The target is a MarR-family DNA-binding transcriptional regulator from the Terrabacteria group.

Target sequence: MEQQNDSARTEQYNAPTAGLRYPVSFSIFALARSHRALAGQMLRDIGLFPGQEIMLLQLWDNDGQSQQSLGRTIGVDHSTVAKSVKRLEESGLVTRTRSPEDGRVTLVWLTEAGRNLEAKVNIIWKELEQITVNGLTESERKQIESLAYRISSSIDSVNKEN

Starting minibinder: MSEEDREEFQEFIEEAAEKIAKFVSKMGGELSDSDILFIAQNQVETFVYNNGGLPIDQEEMDEKTEELKELIKKKLKELQ

Computed backbone of the complex, before any changes:
């Protein structure tokens, strides 16, 4: 029995083999997944399910915006954002009203409970930022911002042409 | 999850498997099981994140991930 080989294969079994062939693309996927997982755990500790913090961030910045605007900002379709907002409302964090300007438009408003979460979520984001950059030099922190912007801009340019 | 949520999740799984299998087939179908698992994990996690407040635990996410992985493999065989 080759126990050392079994242990090595177990450790390699969890790593995607395409990552060795396409290292930049898979590094981006792995980075985003790790960051999202930690953020999700920290937010779950204060009672938020994944994705709710992003909607609340938009509302803390611009309370009373339309459900459609929220959907566009977070990149999800109308039916998806409607369900997500409904879950926030059921949790007591927002309310919904019809726009007096256009009855087809739903406006989303923070409750007092929804506003009170802002301080807790801001503390989490500050802590997450510190964890994210802790192992990086000041130069490396600036480089990752710049490289991420350059890469996303290049990809967005291709997506816009298609 | 509500019955509507489960139906929507299933629709997502079917659509994602179809798109991924077609993409992988274009690449010559050389992705390993671990590559397909990684892709499925990312797709399920993204769906859950984008459907904010979906009441799903990690065990159920793992089940959906395995379901998507297997459906990708099945559709890859259908494209051969």
């Amino acid at each position: 029995m080759e126990q050392q080989n079994d242990s090595a294969r177990t450790e390699q079994y969890n790593a995607p083999t395409a990552g060795l062939r396409y290292p930049v693309s898979f590094s981006i996927f792995a980075l985003a997944r790790s960051h999202r997982a930690l953020a999700g755990q920290m937010l779950r500790d204060i009672g938020l399910f994944p994705g709710q913090e992003i909607m609340l961030l938009q509302l803390w910045d611009n309370d009373g915006q339309s459900q459609q605007s929220l959907g566009r900002t977070i990149g999800v379709d109308h039916s998806t954002v409607a369900k997500s907002v409904k879950r926030l409302e059921e949790s007591g964090l927002v309310t919904r009203t019809r726009s007096p300007e256009d009855g087809r438009v739903t406006l989303v408003w923070l409750t007092e409970a929804g506003r009170n979460l802002e301080a807790k979520v801001n503390i989490i984001w500050k802590e997450l930022e510190q964890i994210t950059v802790n192992g990086l030099t000041e130069s490396e922190r600036k480089q990752i911002e710049s490289l991420a912007y350059r890469i996303s801009s290049s990809i967005d340019s291709v997506n816009k042409e298609n | 999850m509500s019955e509507e949520d489960r139906e929507e999740f299933q629709e997502f799984i079917e659509e994602a498997a179809e798109k991924i299998a077609k993409f992988v087939s274009k690449m010559g179908g050389e992705l390993s099981d671990s590559d397909i698992l990684f892709i499925a994990q990312n797709q399920v996690e993204t769906f859950v994140y984008n459907n904010g407040g979906l009441p799903i635990d990690q065990e159920e996410m793992d089940e959906k991930t395995e379901e998507l992985k297997e459906l990708i493999k099945k559709k890859l065989k259908e494209l051969q």

Every structure and outcome here comes from computational prediction, not measurement.

## Mutant 1

Q: In the binder's second helix, Glu45 forms a salt bridge with target Arg33, Thr46 hydrogen-bonds to Arg36, and Tyr49 lies against Arg36, Pro50, Gly51 and Ile54 while bonding to Glu53. Should E45F+T46D+Y49W bind worse than the starting design?

A: No, it is predicted to bind better, and becomes the incumbent, the design to beat. Phe45 covers target Arg33 and Ala37, Asp46 pairs with Arg36, and Trp49 meets Arg36, Ala39 and Pro50. The new charge pair and broader nonpolar surfaces may help, though their shares are unknown.

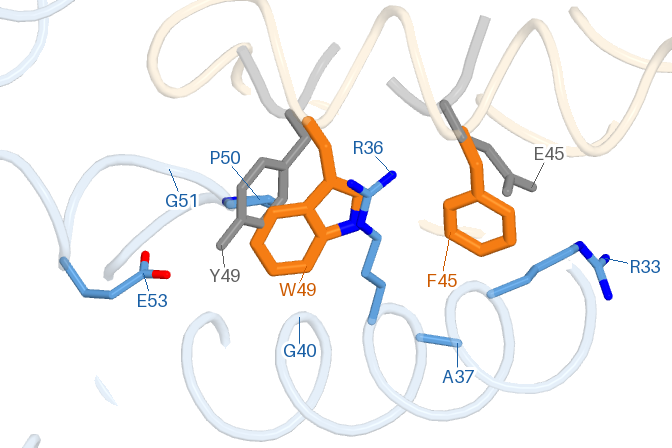
Y49W and E45F near target Arg33, Arg36 and Pro50, with old side chains gray, new ones orange and target residues blue. These views use one predicted model apiece and draw its polar contacts as dashes; the discussion ignores those that don't recur across predictions.

## Mutant 2

Q: Binder loop residue Asn51 hydrogen-bonds to target Lys83 and, through its backbone, Arg87. Is N51I positive, negative or null for affinity?

A: Null, by prediction, so the incumbent stays. Ile51 only grazes target Thr80, Ser84 and Arg87, while binder Trp49 gains a bond to Glu53. The asparagine's bonds seem dispensable.

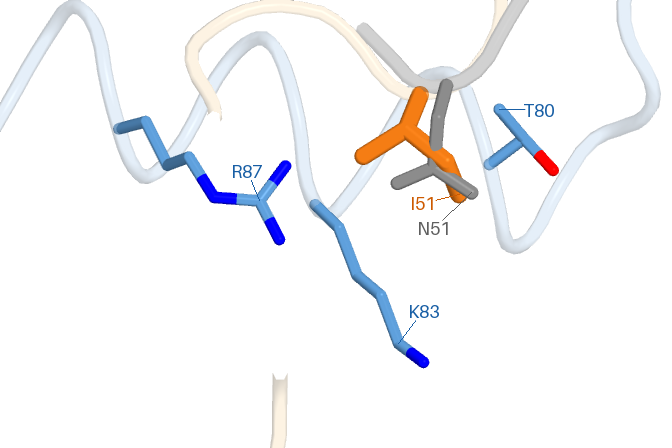
N51I beside target Thr80, Lys83 and Arg87.

## Mutant 3

Q: Binder Asp5, in the first helix, pairs with target Arg87. In the second, Asp35 contacts Pro16 and bonds to Thr17, and Phe45 covers Arg33 and Ala37. Is binding lower or higher after D5Y+D35L+F45D?

A: Neither; it is modelled as essentially unchanged, and the incumbent stays. Tyr5 finds no lasting partner, Asp45 skims the target, and Leu35 reaches target Phe26. New nonpolar contact may offset the losses.

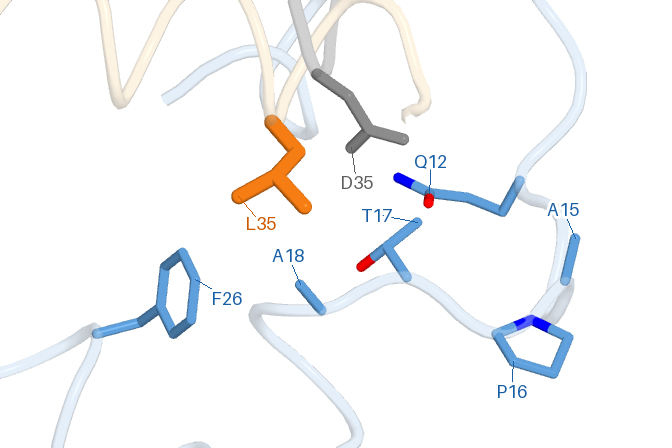
D35L with target Pro16, Thr17, Ala18 and Phe26.

## Mutant 4

Q: In the binder's loops, Ser32 has no steady partner and Leu54 brushes target Phe49 and Arg87. Binder Trp49 rests against Arg36, Ala39 and Pro50. Does S32N+W49K+L54D reduce affinity?

A: Yes, predicted affinity falls sharply, and no reliable bound arrangement emerges. Trading a broad ring for a positive charge beside target Arg36 is a plausible cause, though not isolated.

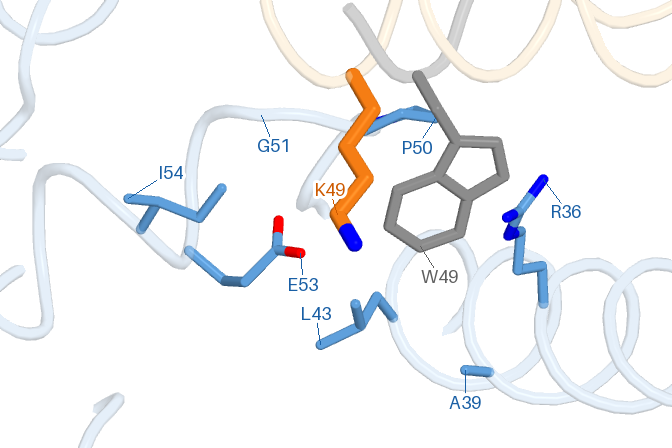
W49K among target Arg36, Ala39, Leu43 and Pro50.

## Mutant 5

Q: Binder Glu4, in the first helix, has no steady partner, Val48 in the second touches target Pro50, and Leu54 lies at the interface's edge. Would E4D+V48A+L54Q help or hurt?

A: It is expected to hurt badly, with the binder's placement left uncertain. Shrinking Val48 and making position 54 polar both remove nonpolar surface, which could weaken the interface or the binder's own fold.

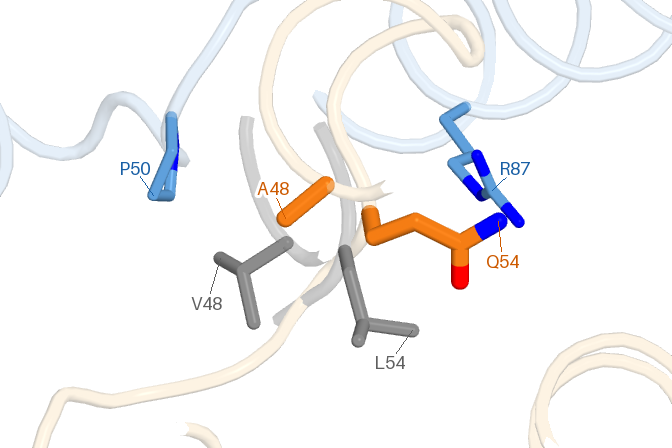
L54Q and V48A near target Pro50 and Arg87.

## Mutant 6

Q: Binder loop residue Gly53 shares a backbone hydrogen bond with target Pro50. Does G53S raise, lower or preserve binding?

A: It lowers predicted binding, and the complex cannot be modelled reliably. The loop may need a backbone shape, or a close approach, that only glycine permits.

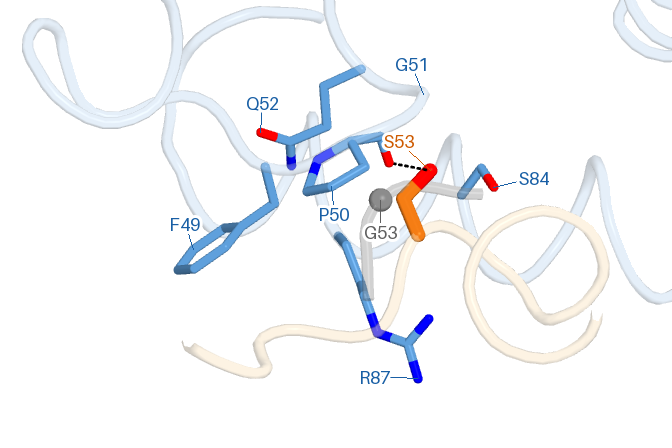
G53S near target Phe49, Pro50 and Arg87.

## Mutant 7

Q: Binder Glu8, in the first helix, forms a salt bridge with target Lys83, and loop residue Pro55 lies against Phe49 and Arg87. Should E8R+P55V bind worse than the incumbent?

A: Yes, far worse by prediction, with no dependable docking. Arginine puts like charges together, and losing proline may loosen the loop; either could be responsible.

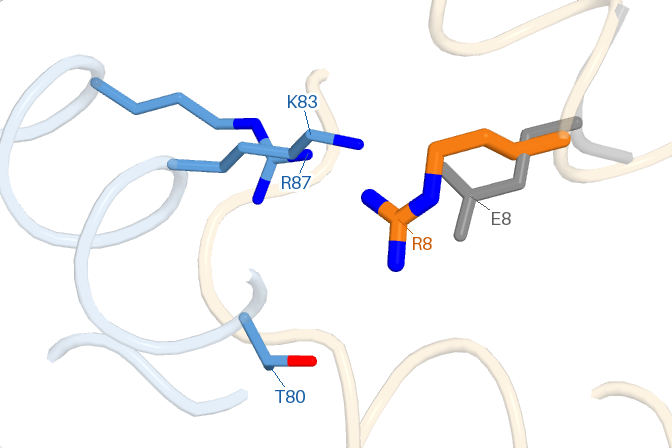
E8R near target Thr80, Lys83 and Arg87.

## Mutant 8

Q: Return to binder Gly53 and its backbone bond to target Pro50. Is G53T positive, negative or null for affinity?

A: Strongly negative, as computed, and the binding mode is unresolved. Branched threonine restricts the backbone more than serine does, which fits a need for glycine's freedom.

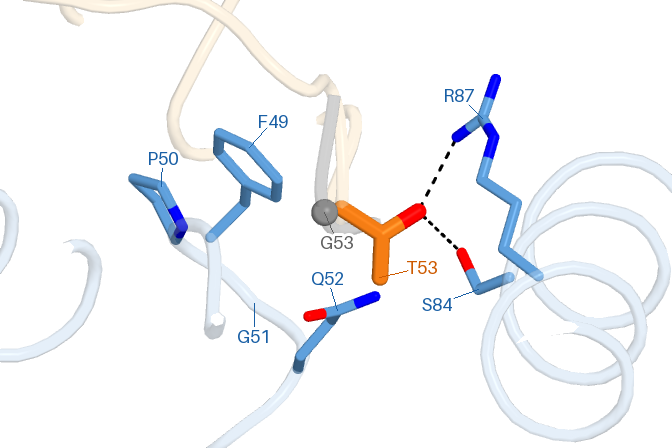
G53T near target Phe49, Pro50 and Arg87.

## Mutant 9

Q: Binder Phe38, in the second helix, sits against target Pro16, Phe26 and Phe29. Phe45 covers Arg33 and Ala37, and Gly53 bonds to Pro50. Is binding lower or higher after F38W+F45Y+G53Y?

A: Lower, in the prediction, with no trustworthy complex. Losing Gly53 could explain this alone, so we learn little about the other substitutions.

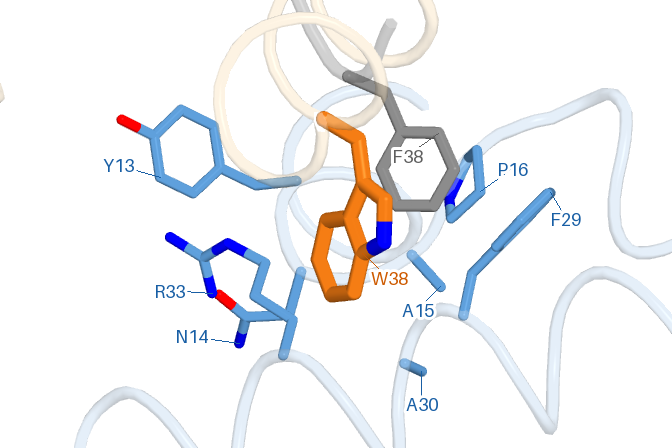
F38W near target Pro16, Phe29 and Arg33.

## Mutant 10

Q: Binder loop residue Gly52 bonds through its backbone to target Arg87, and Phe38 contacts Pro16, Phe26 and Phe29. Does F38Y+G52W reduce affinity?

A: No, predicted affinity stays about level, and the incumbent remains. Trp52 keeps the backbone bond and reaches a largely nonpolar target patch including Ile54, Met55, Ile74 and Val76. Tyr38 loses Phe29, and binder Asn42 and Pro55 also lose contacts, so gains and losses may cancel.

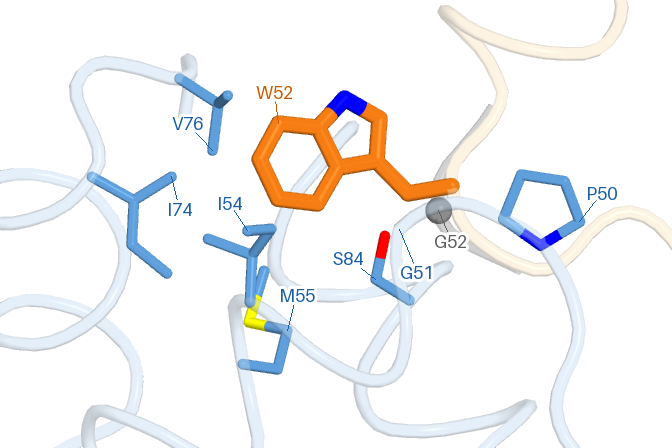
G52W with target Ile54, Met55, Ile74 and Val76.

## Mutant 11

Q: In the binder's second helix, Gln41 leans on target Arg33 and Asn42 on Phe29, while loop residue Gly53 bonds to Pro50. Would Q41I+N42H+G53S help or hurt?

A: It is predicted to hurt greatly, leaving no convincing placement. G53S alone cost less, which suggests that at least one helix substitution adds harm.

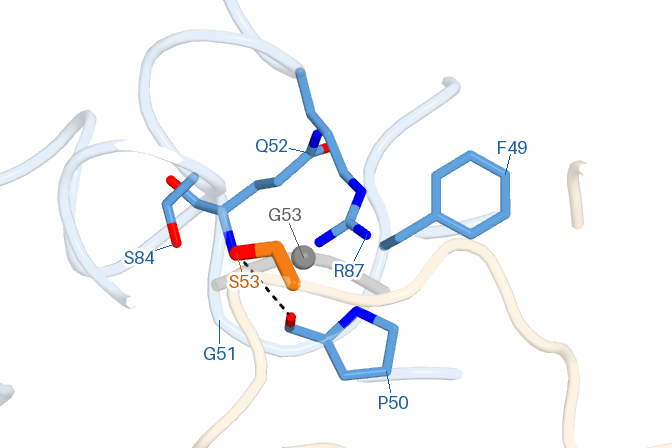
G53S alongside target Pro50, Gln52 and Ser84.

## Mutant 12

Q: Binder Asp5 and Gly52 both engage target Arg87, by salt bridge and backbone bond respectively. Does D5H+G52E raise, lower or preserve binding?

A: It lowers modelled binding steeply, and the docking is uncertain. Earlier mutants replaced each residue without net loss, so these particular replacements may matter: glutamate could be poorly suited to the nonpolar patch that Trp52 reached.

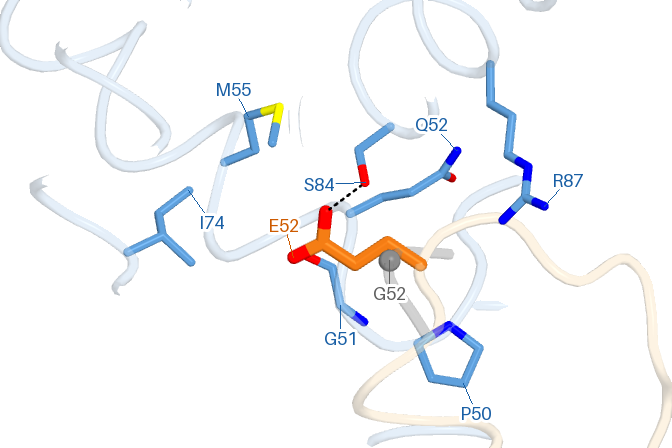
G52E near target Met55, Ile74 and Arg87.

## Mutant 13

Q: Binder Ser34, in the second helix, grazes target Ala15 and Pro16. Phe38 contacts Pro16, Phe26 and Phe29, and Leu54 brushes Phe49 and Arg87. Should S34Y+F38H+L54A bind worse than the incumbent?

A: Yes, it is expected to bind worse, with no secure fit. Polar histidine may suit the target's phenylalanines poorly, although the other substitutions could contribute.

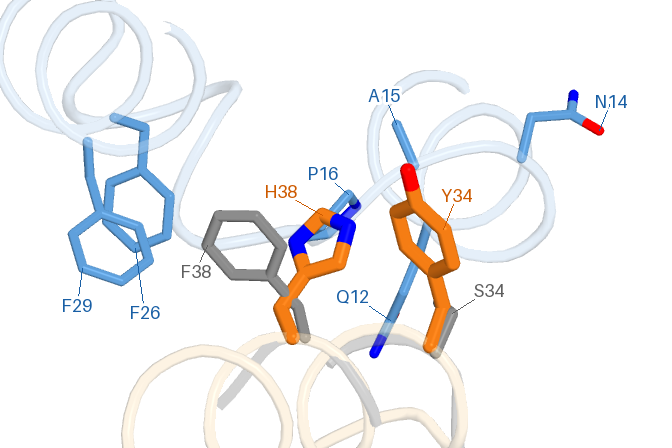
F38H and S34Y, laid onto the earlier design's pose, near target Ala15, Pro16, Phe26 and Phe29.

## Mutant 14

Q: Take binder Phe38 alone, against target Pro16, Phe26 and Phe29. Is F38L positive, negative or null for affinity?

A: Strongly positive, by prediction, and this becomes the incumbent. Leu38 nestles against target Phe29, Ala30 and Arg33. Binder Met27 gains Tyr22, Glu30 gains a backbone bond to Ala18, and Ser32 meets Thr17, while Asp35 loses contacts with Thr17 and Gly53 its bond to Pro50. A smaller nonpolar side chain probably lets the helix seat better than the rings did.

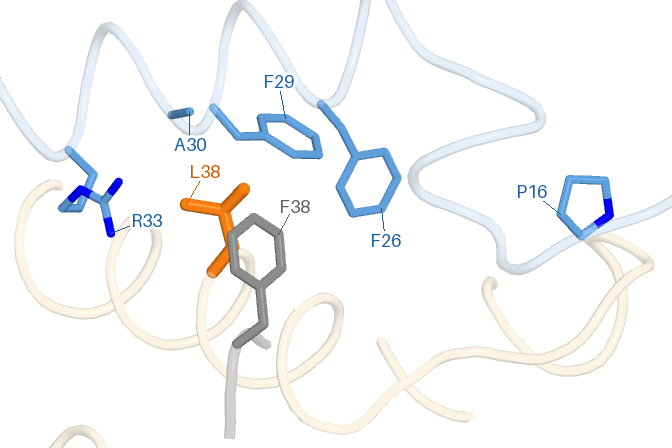
F38L with target Phe26, Phe29, Ala30 and Arg33.

## Mutant 15

Q: Binder Glu8 pairs with target Lys83, and Asn51's backbone bonds to Arg87. Is binding lower or higher after E8R+N51Y?

A: Lower, as computed. Arg8 only skims the target, while Tyr51 lies against Arg87 and bonds through its backbone to Ser84. Binder Glu4 takes over Lys83, and Gly52 and Gly53 gain backbone bonds, so contacts alone do not explain the loss. Both E8R mutants fare poorly, which hints at charge repulsion.

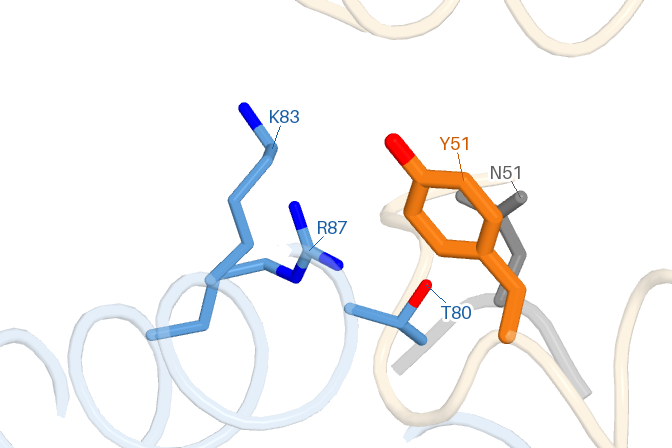
N51Y beside target Thr80, Lys83 and Arg87.

## Mutant 16

Q: Binder loop residue Ile56 lightly touches target Arg44 and Phe49, and Met61 in the third helix grazes Arg44. Does I56F+M61Y reduce affinity?

A: Yes, the predicted reduction is large. Phe56 remains peripheral, Tyr61 has no steady partner, and binder Trp49 gains target Leu43. These contacts do not explain the drop; perhaps the rings disturb the binder's own packing.

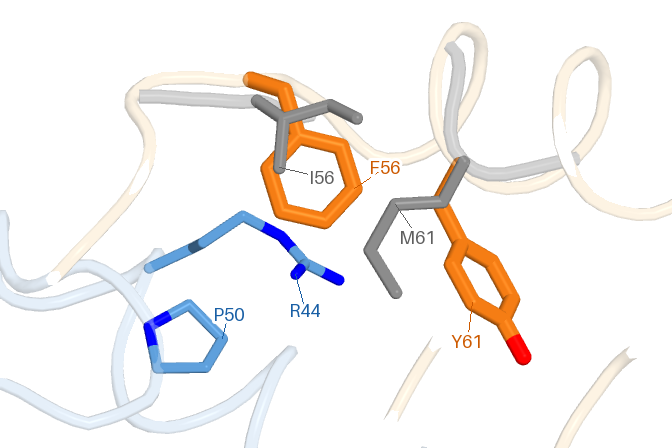
I56F and M61Y near target Arg44 and Pro50.

## Mutant 17

Q: Binder loop residue Gly29 brushes target Pro16 and Arg21, and Phe45 now covers Arg33, Arg36 and Ala37. Would G29M+F45G help or hurt?

A: It is predicted to help, and becomes the incumbent. Met29 takes over target Tyr22 from binder Met27, while Gly45 merely grazes Arg36. Binder Asp35 gains Ala18, Leu38 gains Phe26, and Trp49 gains Leu43 but loses its bond to Glu53. Methionine's reach, a closer fit of the helix, or both may account for the gain.

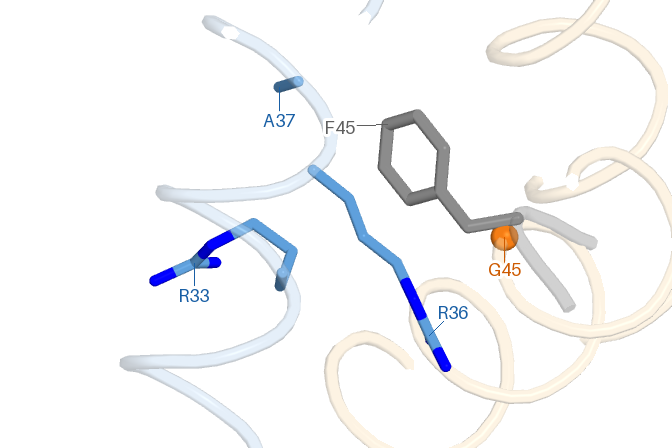
F45G beside target Arg33, Arg36 and Ala37.

## Mutant 18

Q: Binder Asn42 rests on target Phe29 and bonds to its backbone, with its own backbone bonding to Arg36. Gly45 grazes Arg36. Does N42F+G45E raise, lower or preserve binding?

A: It lowers predicted binding severely. Phe42 meets target Phe29 and Ala32 without those hydrogen bonds, and Glu45 touches Arg33 and Ala37 without a salt bridge. Binder Asp35 loses Ala18 and Leu38 loses Arg33, suggesting that added bulk shifts the helix.

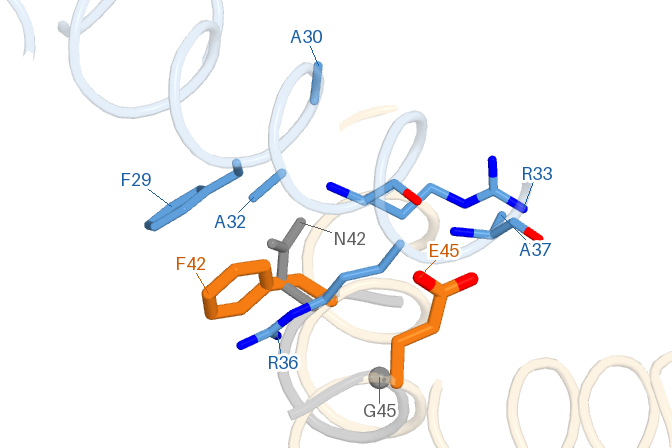
N42F and G45E near target Phe29, Ala32, Arg33 and Ala37.

## What the target wants

The best design is mutant 17, predicted to bind far better than the start. It carries G29M+F38L+E45G+T46D+Y49W.

Final sequence: MSEEDREEFQEFIEEAAEKIAKFVSKMGMELSDSDILLIAQNQVGDFVWNNGGLPIDQEEMDEKTEELKELIKKKLKELQ

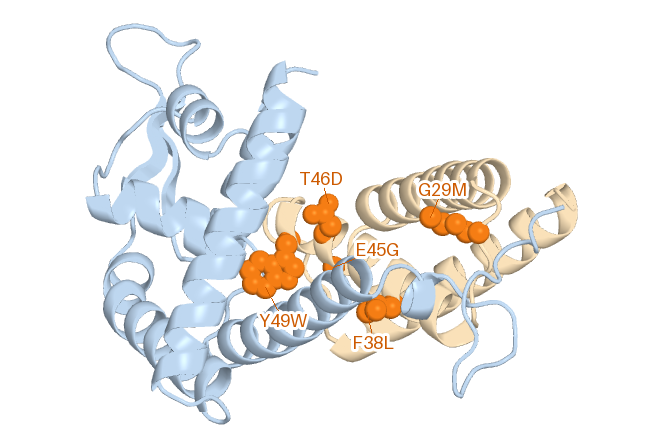
The final complex, with the target pale blue, the binder pale orange and side chains that differ from the start as orange spheres.

The predictions favor an interface carried by the binder's second helix. The clearest preference is for compact, nonpolar leucine at 38, against target Phe26, Phe29, Ala30 and Arg33. The favored design also has Asn42 bonding to the backbone of target Phe29, acidic Asp46 facing Arg36, Val48 on Pro50, and the broad ring of Trp49 across Arg36, Ala39, Gly40, Leu43 and Pro50. Position 45 can do without a side chain, at least when Met29 reaches target Tyr22. These further preferences rest on combined substitutions and are less certain.

Outside that helix, the predictions favor keeping Gly53 in the loop and an acid at 8 facing target Lys83. They argue against any replacement tried at 53, and more tentatively against positive charge at 8 or 49, glutamate at 52, polar or small residues at 54, and rings at 42, 56 or 61. Added contacts alone do not ensure better predicted binding.